Client: The target is a bacterial DUF6265 domain-containing protein.

Target sequence: MKTAFAAAGTAAAAAAALIAGSAGAAPLNADAIGQLGWLSGCWAAPGAEAGSSEQWMAPAGGTLLGMSRTVKNGKTTAWEFLQIREVDGQLAYVAKPNGQPEASFKLVSLEGSSAVFENPQHDFPQRIVYKRDGDKLQARIEGTMNGKARGKDFPLQRVGCEGK

Starting minibinder: ENLYGFDDDMIEELFEVASNLYKKAIKTGEPLPADEQEQLELNKRLLSAIGVSDEKIYNHGLKLVEED

Structure prediction before any mutation:
């Protein structure tokens, strides 16, 4: 109904560029999945027990698929199935942890080997951050918890995918 | 921000917040206000993800009432 704001600047090149810019600045979709290729490979925290890792397949079919596993005292204690795929026309990080509901985080920033995914309506976290530097991958979760800004880093190192 | 020390302190905070909310509910015999119920559920979910059961949290809340 009130879409006439473009009318104040509809014919103006700047207003049309802003409107077109908004319309032309579409969120990254499945066609851009290759720009996340730096995430692929196998990663583990230094000193982690054998079998603890986060693994991402190479981009294909508009997706990245991955899995994480935590092993403590010789037992698997946690795992997550991970996807980066299109959700409602936009790439999103979709995580399904064991024993927890699936959660989806829209891709809001992608620059070089740094990506930010957000779900402001999630109870915690609201942001997931990945940044790669050579053989190091920094994964991070953050958000508001108990009225305070909180975050947790997961520094990872590239490892062989055979579990070493 | 120093997130490595945060994990240990975060777990303690989550547990203390959740168990004190249970203490309040047990002591009053009434449902928590909506915002406090939401806070309890968040802390419980995060604690559950790291292996701390709701039963352990509730029992601590009960212990706190008994010590009161």
């Amino acid at each position: 109904m009130k879409t006439a704001f473009a009318a104040a600047g509809t014919a103006a090149a700047a207003a049309a560029a802003l409107i077109a810019g908004s319309a032309g600045a579409a969120p990254l979709n499945a066609d851009a999945i290759g720009q996340l290729g730096w995430l692929s490979g196998c990663w583990a925290a230094p000193g982690a027990e054998a079998g603890s890792s986060e693994q991402w397949m190479a981009p294909a079919g508009g997706t990245l698929l991955g899995m994480s596993r935590t092993v403590k005292n010789g037992k698997t204690t946690a795992w997550e199935f991970l996807q980066i795929r299109e959700v409602d026309g936009q790439l999103a990080y979709v995580a399904k942890p064991n024993g927890q509901p699936e959660a989806s985080f829209k891709l809001v920033s992608l620059e070089g080997s740094s990506a930010v995914f957000e779900n402001p309506q999630h109870d915690f976290p609201q942001r997931i951050v990945y940044k790669r530097d050579g053989d190091k991958l920094q994964a991070r979760i953050e958000g508001t918890m108990n009225g305070k800004a909180r975050g947790k880093d997961f520094p990872l190192q590239r490892v062989g995918c055979e579990g070493k | 921000e120093n997130l490595y020390g945060f994990d240990d302190d975060m777990i303690e905070e989550l547990f203390e917040v959740a168990s004190n909310l249970y203490k309040k509910a047990i002591k009053t015999g009434e449902p928590l206000p909506a915002d406090e119920q939401e806070q309890l559920e968040l802390n419980k979910r995060l604690l559950s993800a790291i292996g701390v059961s709701d039963e352990k949290i509730y029992n601590h809340g009960l212990k706190l009432v008994e010590e009161d």

Consultant: The structures and binding changes discussed here are a computational model's predictions, not observations.

Client: How does the mutant with binder Leu3 to Phe fare?

Consultant: Leu3 sits in a loop, with no steady hold on the target. The mutant ranks far worse than the starting design, which remains our template. No reliable bound structure emerges, and the contacts don't explain why.

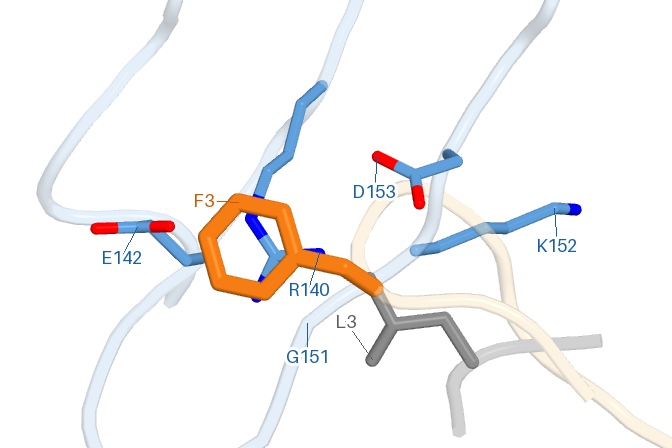
Leu3 to Phe, with the old side chain gray, the new one orange, and target residues including Arg140 and Lys152 blue. Dashes in these pictures mark polar contacts in a single prediction; the discussion ignores those that don't recur across predictions.

Client: What about Asp7 to Trp?

Consultant: This loop aspartate only grazes target Lys152. The substitution is predicted to be deleterious, and the binder's placement becomes uncertain. Losing a negative charge near the lysine, or adding a bulky ring, may be responsible.

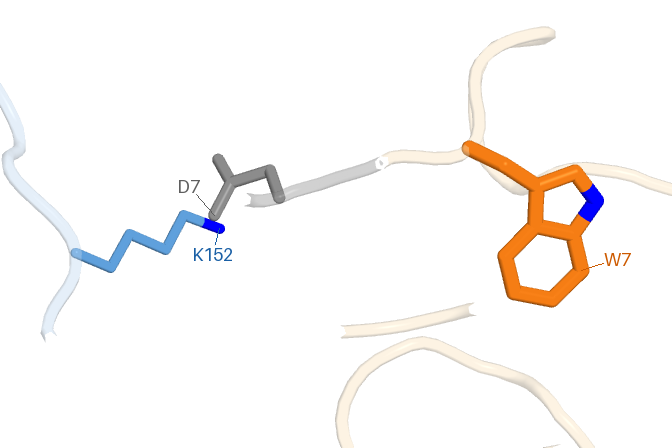
Asp7 to Trp, beside target Lys152.

Client: And Leu46 to Ile?

Consultant: Leu46, in the second helix, rests against target Phe124 and Met145. Isoleucine ranks far worse, with no dependable binding arrangement. It is similarly hydrophobic but branches closer to the backbone, so it probably fits this patch or the helix less well.

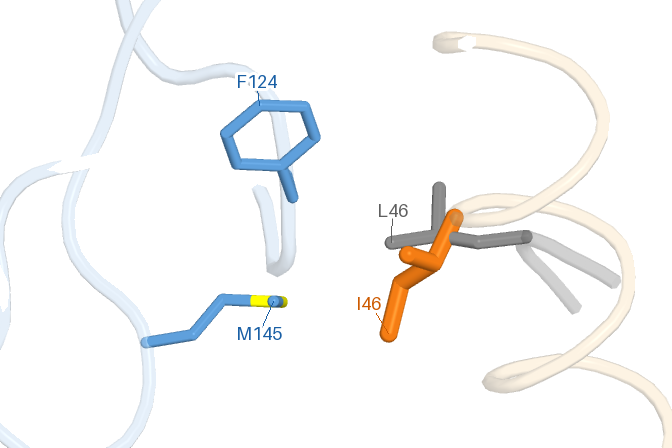
Leu46 to Ile, with target Phe124 and Met145.

Client: What does Glu13 to Leu do?

Consultant: From the first helix, Glu13 forms salt bridges with target Lys148 and Arg150. Leucine is predicted to be strongly deleterious. No convincing complex results, plausibly because a nonpolar side chain cannot pair with those positive charges.

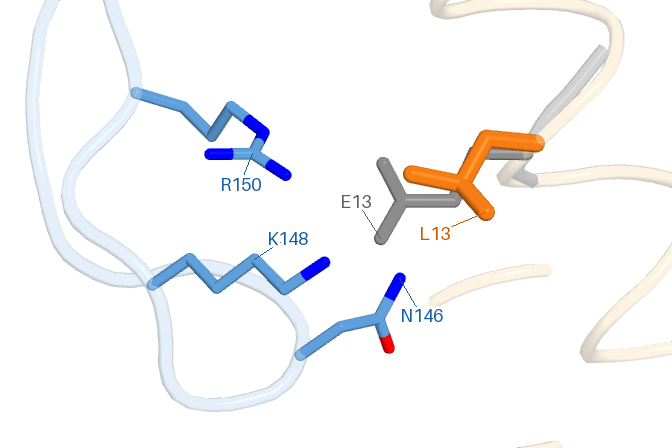
Glu13 to Leu, near target Asn146, Lys148 and Arg150.

Client: How about Arg45 to Ala?

Consultant: Arg45, in the second helix, makes a salt bridge to target Asp123 and a hydrogen bond to the backbone of target Phe124. This mutant ranks far worse and cannot be placed reliably. Alanine's methyl group supplies neither interaction, which likely explains the drop.

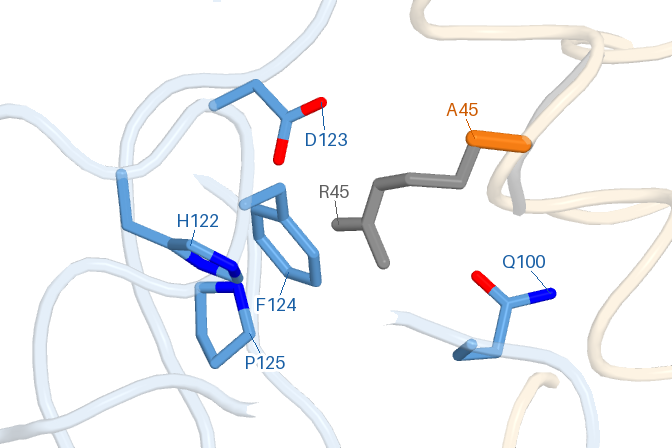
Arg45 to Ala, with target His122, Asp123 and Phe124.

Client: What happens with Glu13 to Asp?

Consultant: Glu13 pairs with target Lys148 and Arg150, as before. Aspartate ranks better, and this mutant becomes the template. The binder shifts, keeping both salt bridges and adding a hydrogen bond to target Asn146. Taken with the leucine result, this suggests that the site favors negative charge, and that a shorter side chain positions it better.

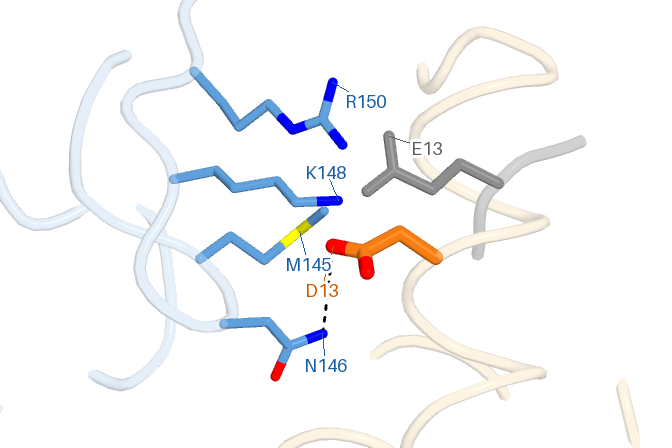
Glu13 to Asp, among target Met145, Asn146, Lys148 and Arg150.

Client: And Leu42 to Ser?

Consultant: Leu42, in the second helix, lies against target Asp123. The substitution is predicted to be beneficial and joins Asp13 in the template. The binder shifts again, and Ser42 hydrogen-bonds to that aspartate. A small hydroxyl donor probably suits a carboxylate better than a greasy side chain does.

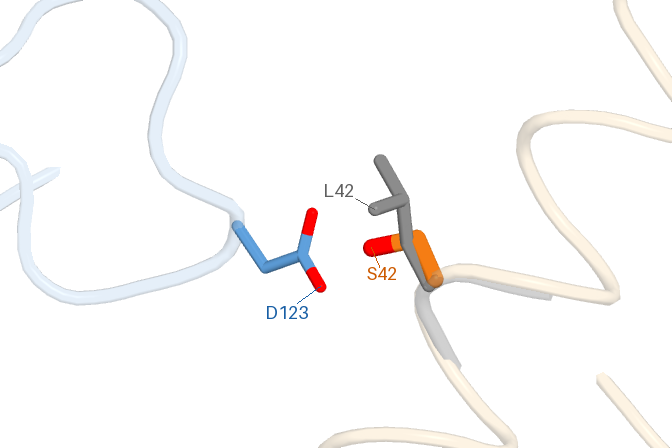
Leu42 to Ser, beside target Asp123.

Client: Where does Asp9 to Pro rank?

Consultant: In this template, Asp9 of the first helix has a salt bridge with target Arg150. Proline ranks far worse, leaving the binding mode unresolved. It removes both the charge and a backbone hydrogen-bond donor, so the lost bridge or a disturbed helix could be the cause.

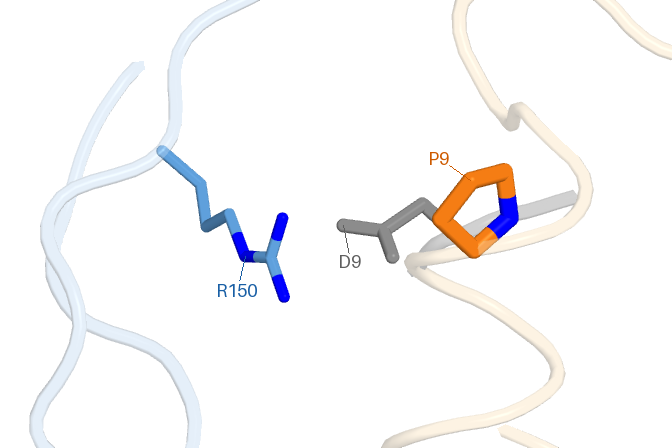
Asp9 to Pro, near target Arg150.

Client: What about Arg45 to Tyr?

Consultant: Arg45 still bridges to target Asp123. Tyrosine is predicted to be strongly deleterious and gives no trustworthy complex. Bulk and a hydroxyl apparently cannot stand in for arginine's flexible, positively charged side chain.

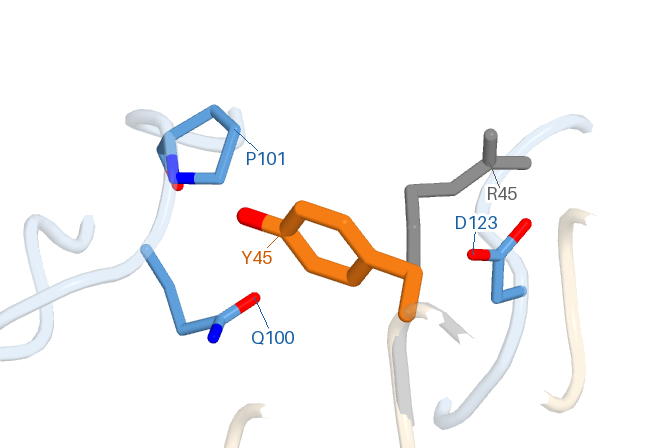
Arg45 to Tyr, with target Gln100, Pro101 and Asp123.

Client: How does Leu3 to Gln compare?

Consultant: Leu3 now leans on target Ala78. The mutant ranks about level with the template, which stays. Gln3 merely brushes target Thr3, Thr77 and Ala78, suggesting that leucine's packing adds little in this arrangement.

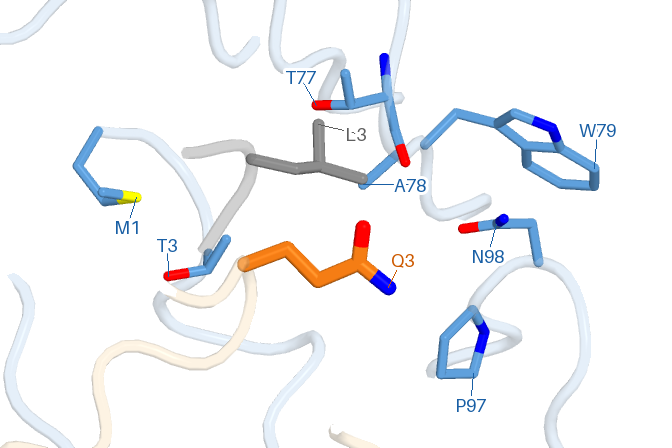
Leu3 to Gln, near target Thr3, Thr77 and Ala78.

Client: And Arg45 to Ala on this template?

Consultant: Arg45 now shares target Asp123 with binder Ser42. Alanine again ranks far worse, without a credible bound structure. The serine's hydrogen bond seems unable to make up for the missing salt bridge.

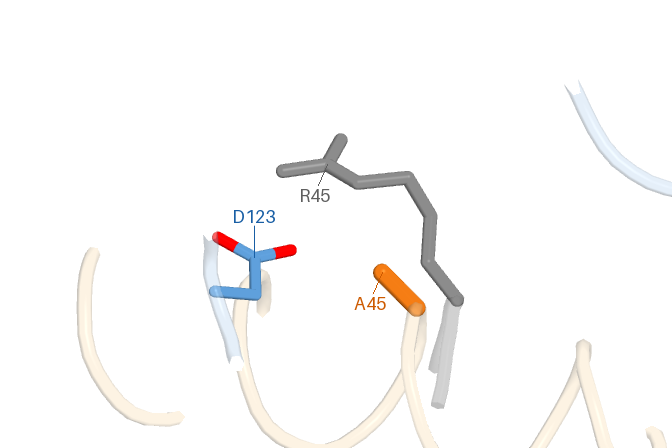
Arg45 to Ala, beside target Asp123.

Client: What does Glu1 to Ile do?

Consultant: Glu1, at the tip of the N-terminal loop, makes only glancing contact with target Lys72. Isoleucine ranks far better and enters the template. The binder repositions, and Ile1 nestles against target Tyr93, Ala139, Arg140, Ile141 and Phe154, while its backbone hydrogen-bonds to target Glu54, Ser68, Tyr93 and Tyr130.

Binder Asn2 gains contact with target Phe154, and binder Leu3 gains packing against target Phe105 and a backbone hydrogen bond to target Glu80. Binder Asp9 loses its bridge to target Arg150. A nonpolar first residue probably lets the loop settle onto largely hydrophobic strands, where burying glutamate would be costly.

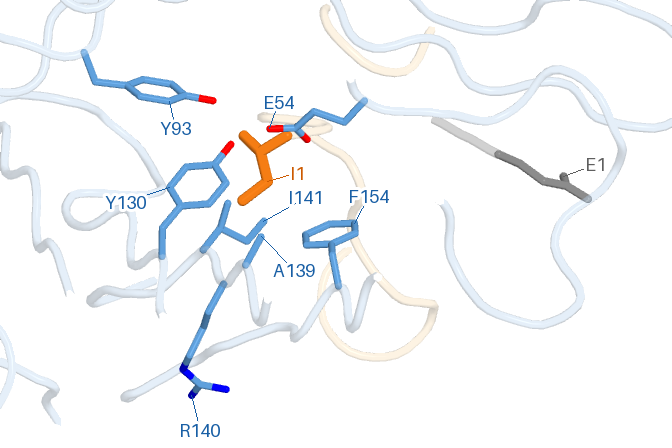
Glu1 to Ile, with target Glu54, Tyr93, Tyr130, Ile141 and Phe154.

Client: How about Leu14 to Phe?

Consultant: Leu14, in the first helix, contacts target Met145. The substitution is predicted to be neutral and is not kept. Phe14 touches the same methionine, as binder Asn43 and Leu46 now do, but binder Met10 loses that contact and binder Asp13 stops packing against target Asn146. The gains and losses may cancel.

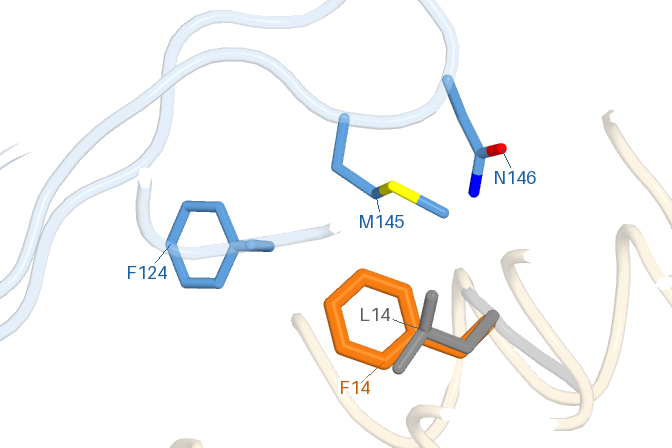
Leu14 to Phe, near target Phe124, Met145 and Asn146.

Client: And Ile1 to Val?

Consultant: Ile1 holds the target's strands through packing and backbone hydrogen bonds. Valine ranks about the same, so isoleucine stays. Val1 sits against target Ile128, Ile141 and Phe154, retaining the backbone bonds except that to target Ser68. A smaller hydrophobic side chain appears sufficient.

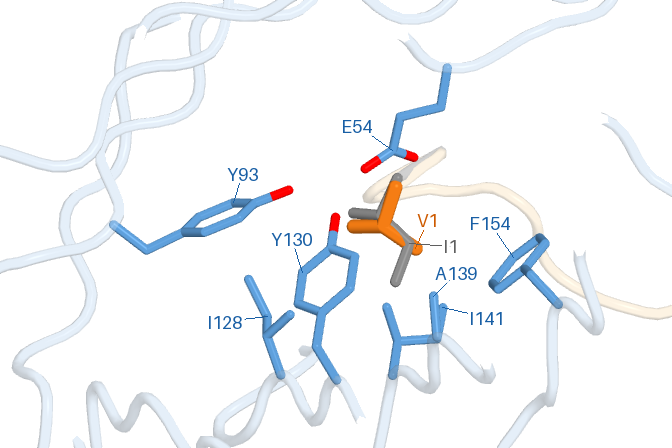
Ile1 to Val, among target Tyr93, Ile128, Ile141 and Phe154.

Client: What happens with Leu3 to His?

Consultant: Leu3 now touches target Pro97, Phe105, His122, Pro125 and Ile128, with its backbone bonded to target Glu80. Histidine is predicted to be neutral, leaving the template unchanged. It keeps the backbone bond, lies against target Glu80, Pro97 and Pro125, and adds a side-chain hydrogen bond to that glutamate, perhaps offsetting lost hydrophobic contact.

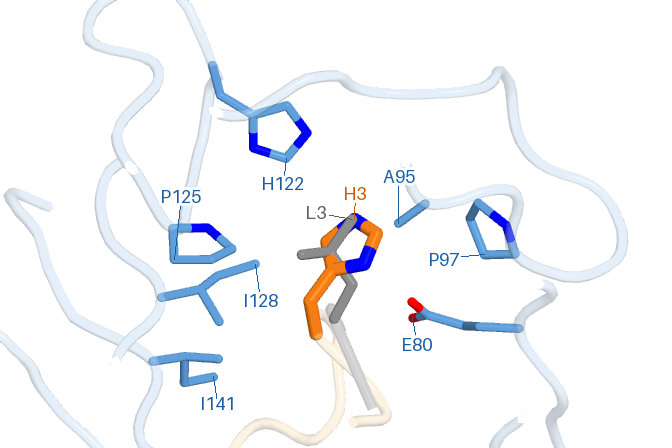
Leu3 to His, with target Glu80, Pro97 and Pro125.

Client: How does Ile1 to Met fare?

Consultant: Ile1 sits against target Tyr93, Ala139, Arg140, Ile141 and Phe154. The mutant ranks alongside the template and is not adopted. Met1 contacts target Ile128, Tyr130, Ala139, Ile141 and Phe154, with backbone bonds to target Glu54, Ser68 and Tyr130. The site seems to accept several nonpolar shapes.

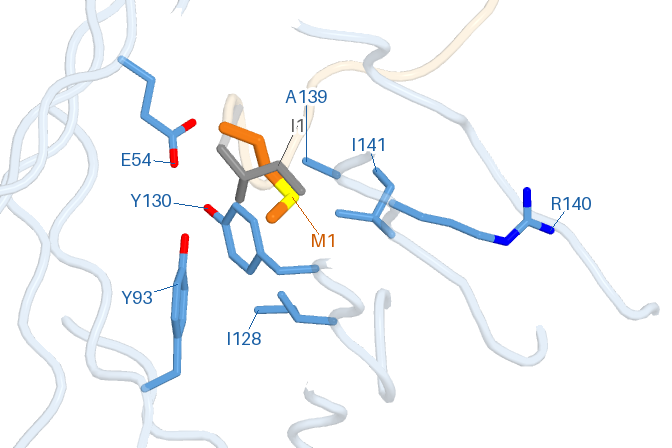
Ile1 to Met, near target Ile128, Tyr130, Ala139 and Ile141.

Client: Which design ranks best overall?

Consultant: The one combining Glu1 to Ile, Glu13 to Asp and Leu42 to Ser. It ranks far better than the start, and its interface is predicted with confidence.

Its sequence: INLYGFDDDMIEDLFEVASNLYKKAIKTGEPLPADEQEQLESNKRLLSAIGVSDEKIYNHGLKLVEED

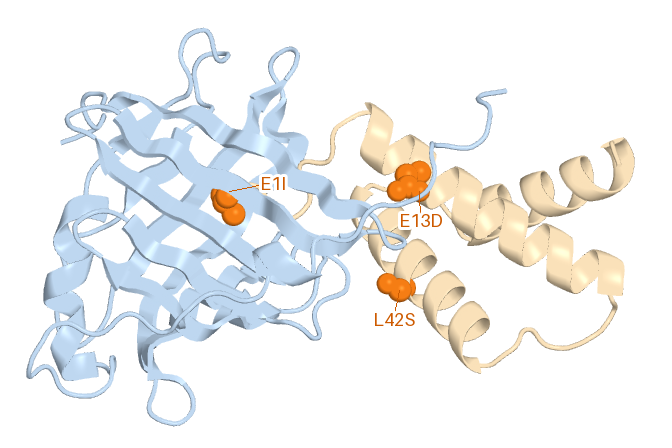
The final complex, with the target pale blue, the binder pale orange, and binder Ile1, Asp13 and Ser42 as orange spheres.

Client: So what does this target want from a binder?

Consultant: The predictions favor a hydrophobic first residue, whether Ile, Val or Met, against target Ile141 and Phe154, with its backbone hydrogen-bonded to the strands' polar residues. They favor an acid at binder position 13, preferably Asp, facing target Lys148 and Arg150. Target Asp123 is best served by binder Ser42 as a hydrogen-bond donor and binder Arg45 as a charge partner, and target Phe124 by binder Leu46.

With Ile1 in place, the binder accepts Leu or His at position 3, and Leu or Phe at 14. The predictions disfavor Glu at 1, Leu at 13 or 42, Ala or Tyr at 45, and Ile at 46. Phe at 3, Trp at 7 and Pro at 9 also rank worse, although that evidence comes only from templates without Ile1.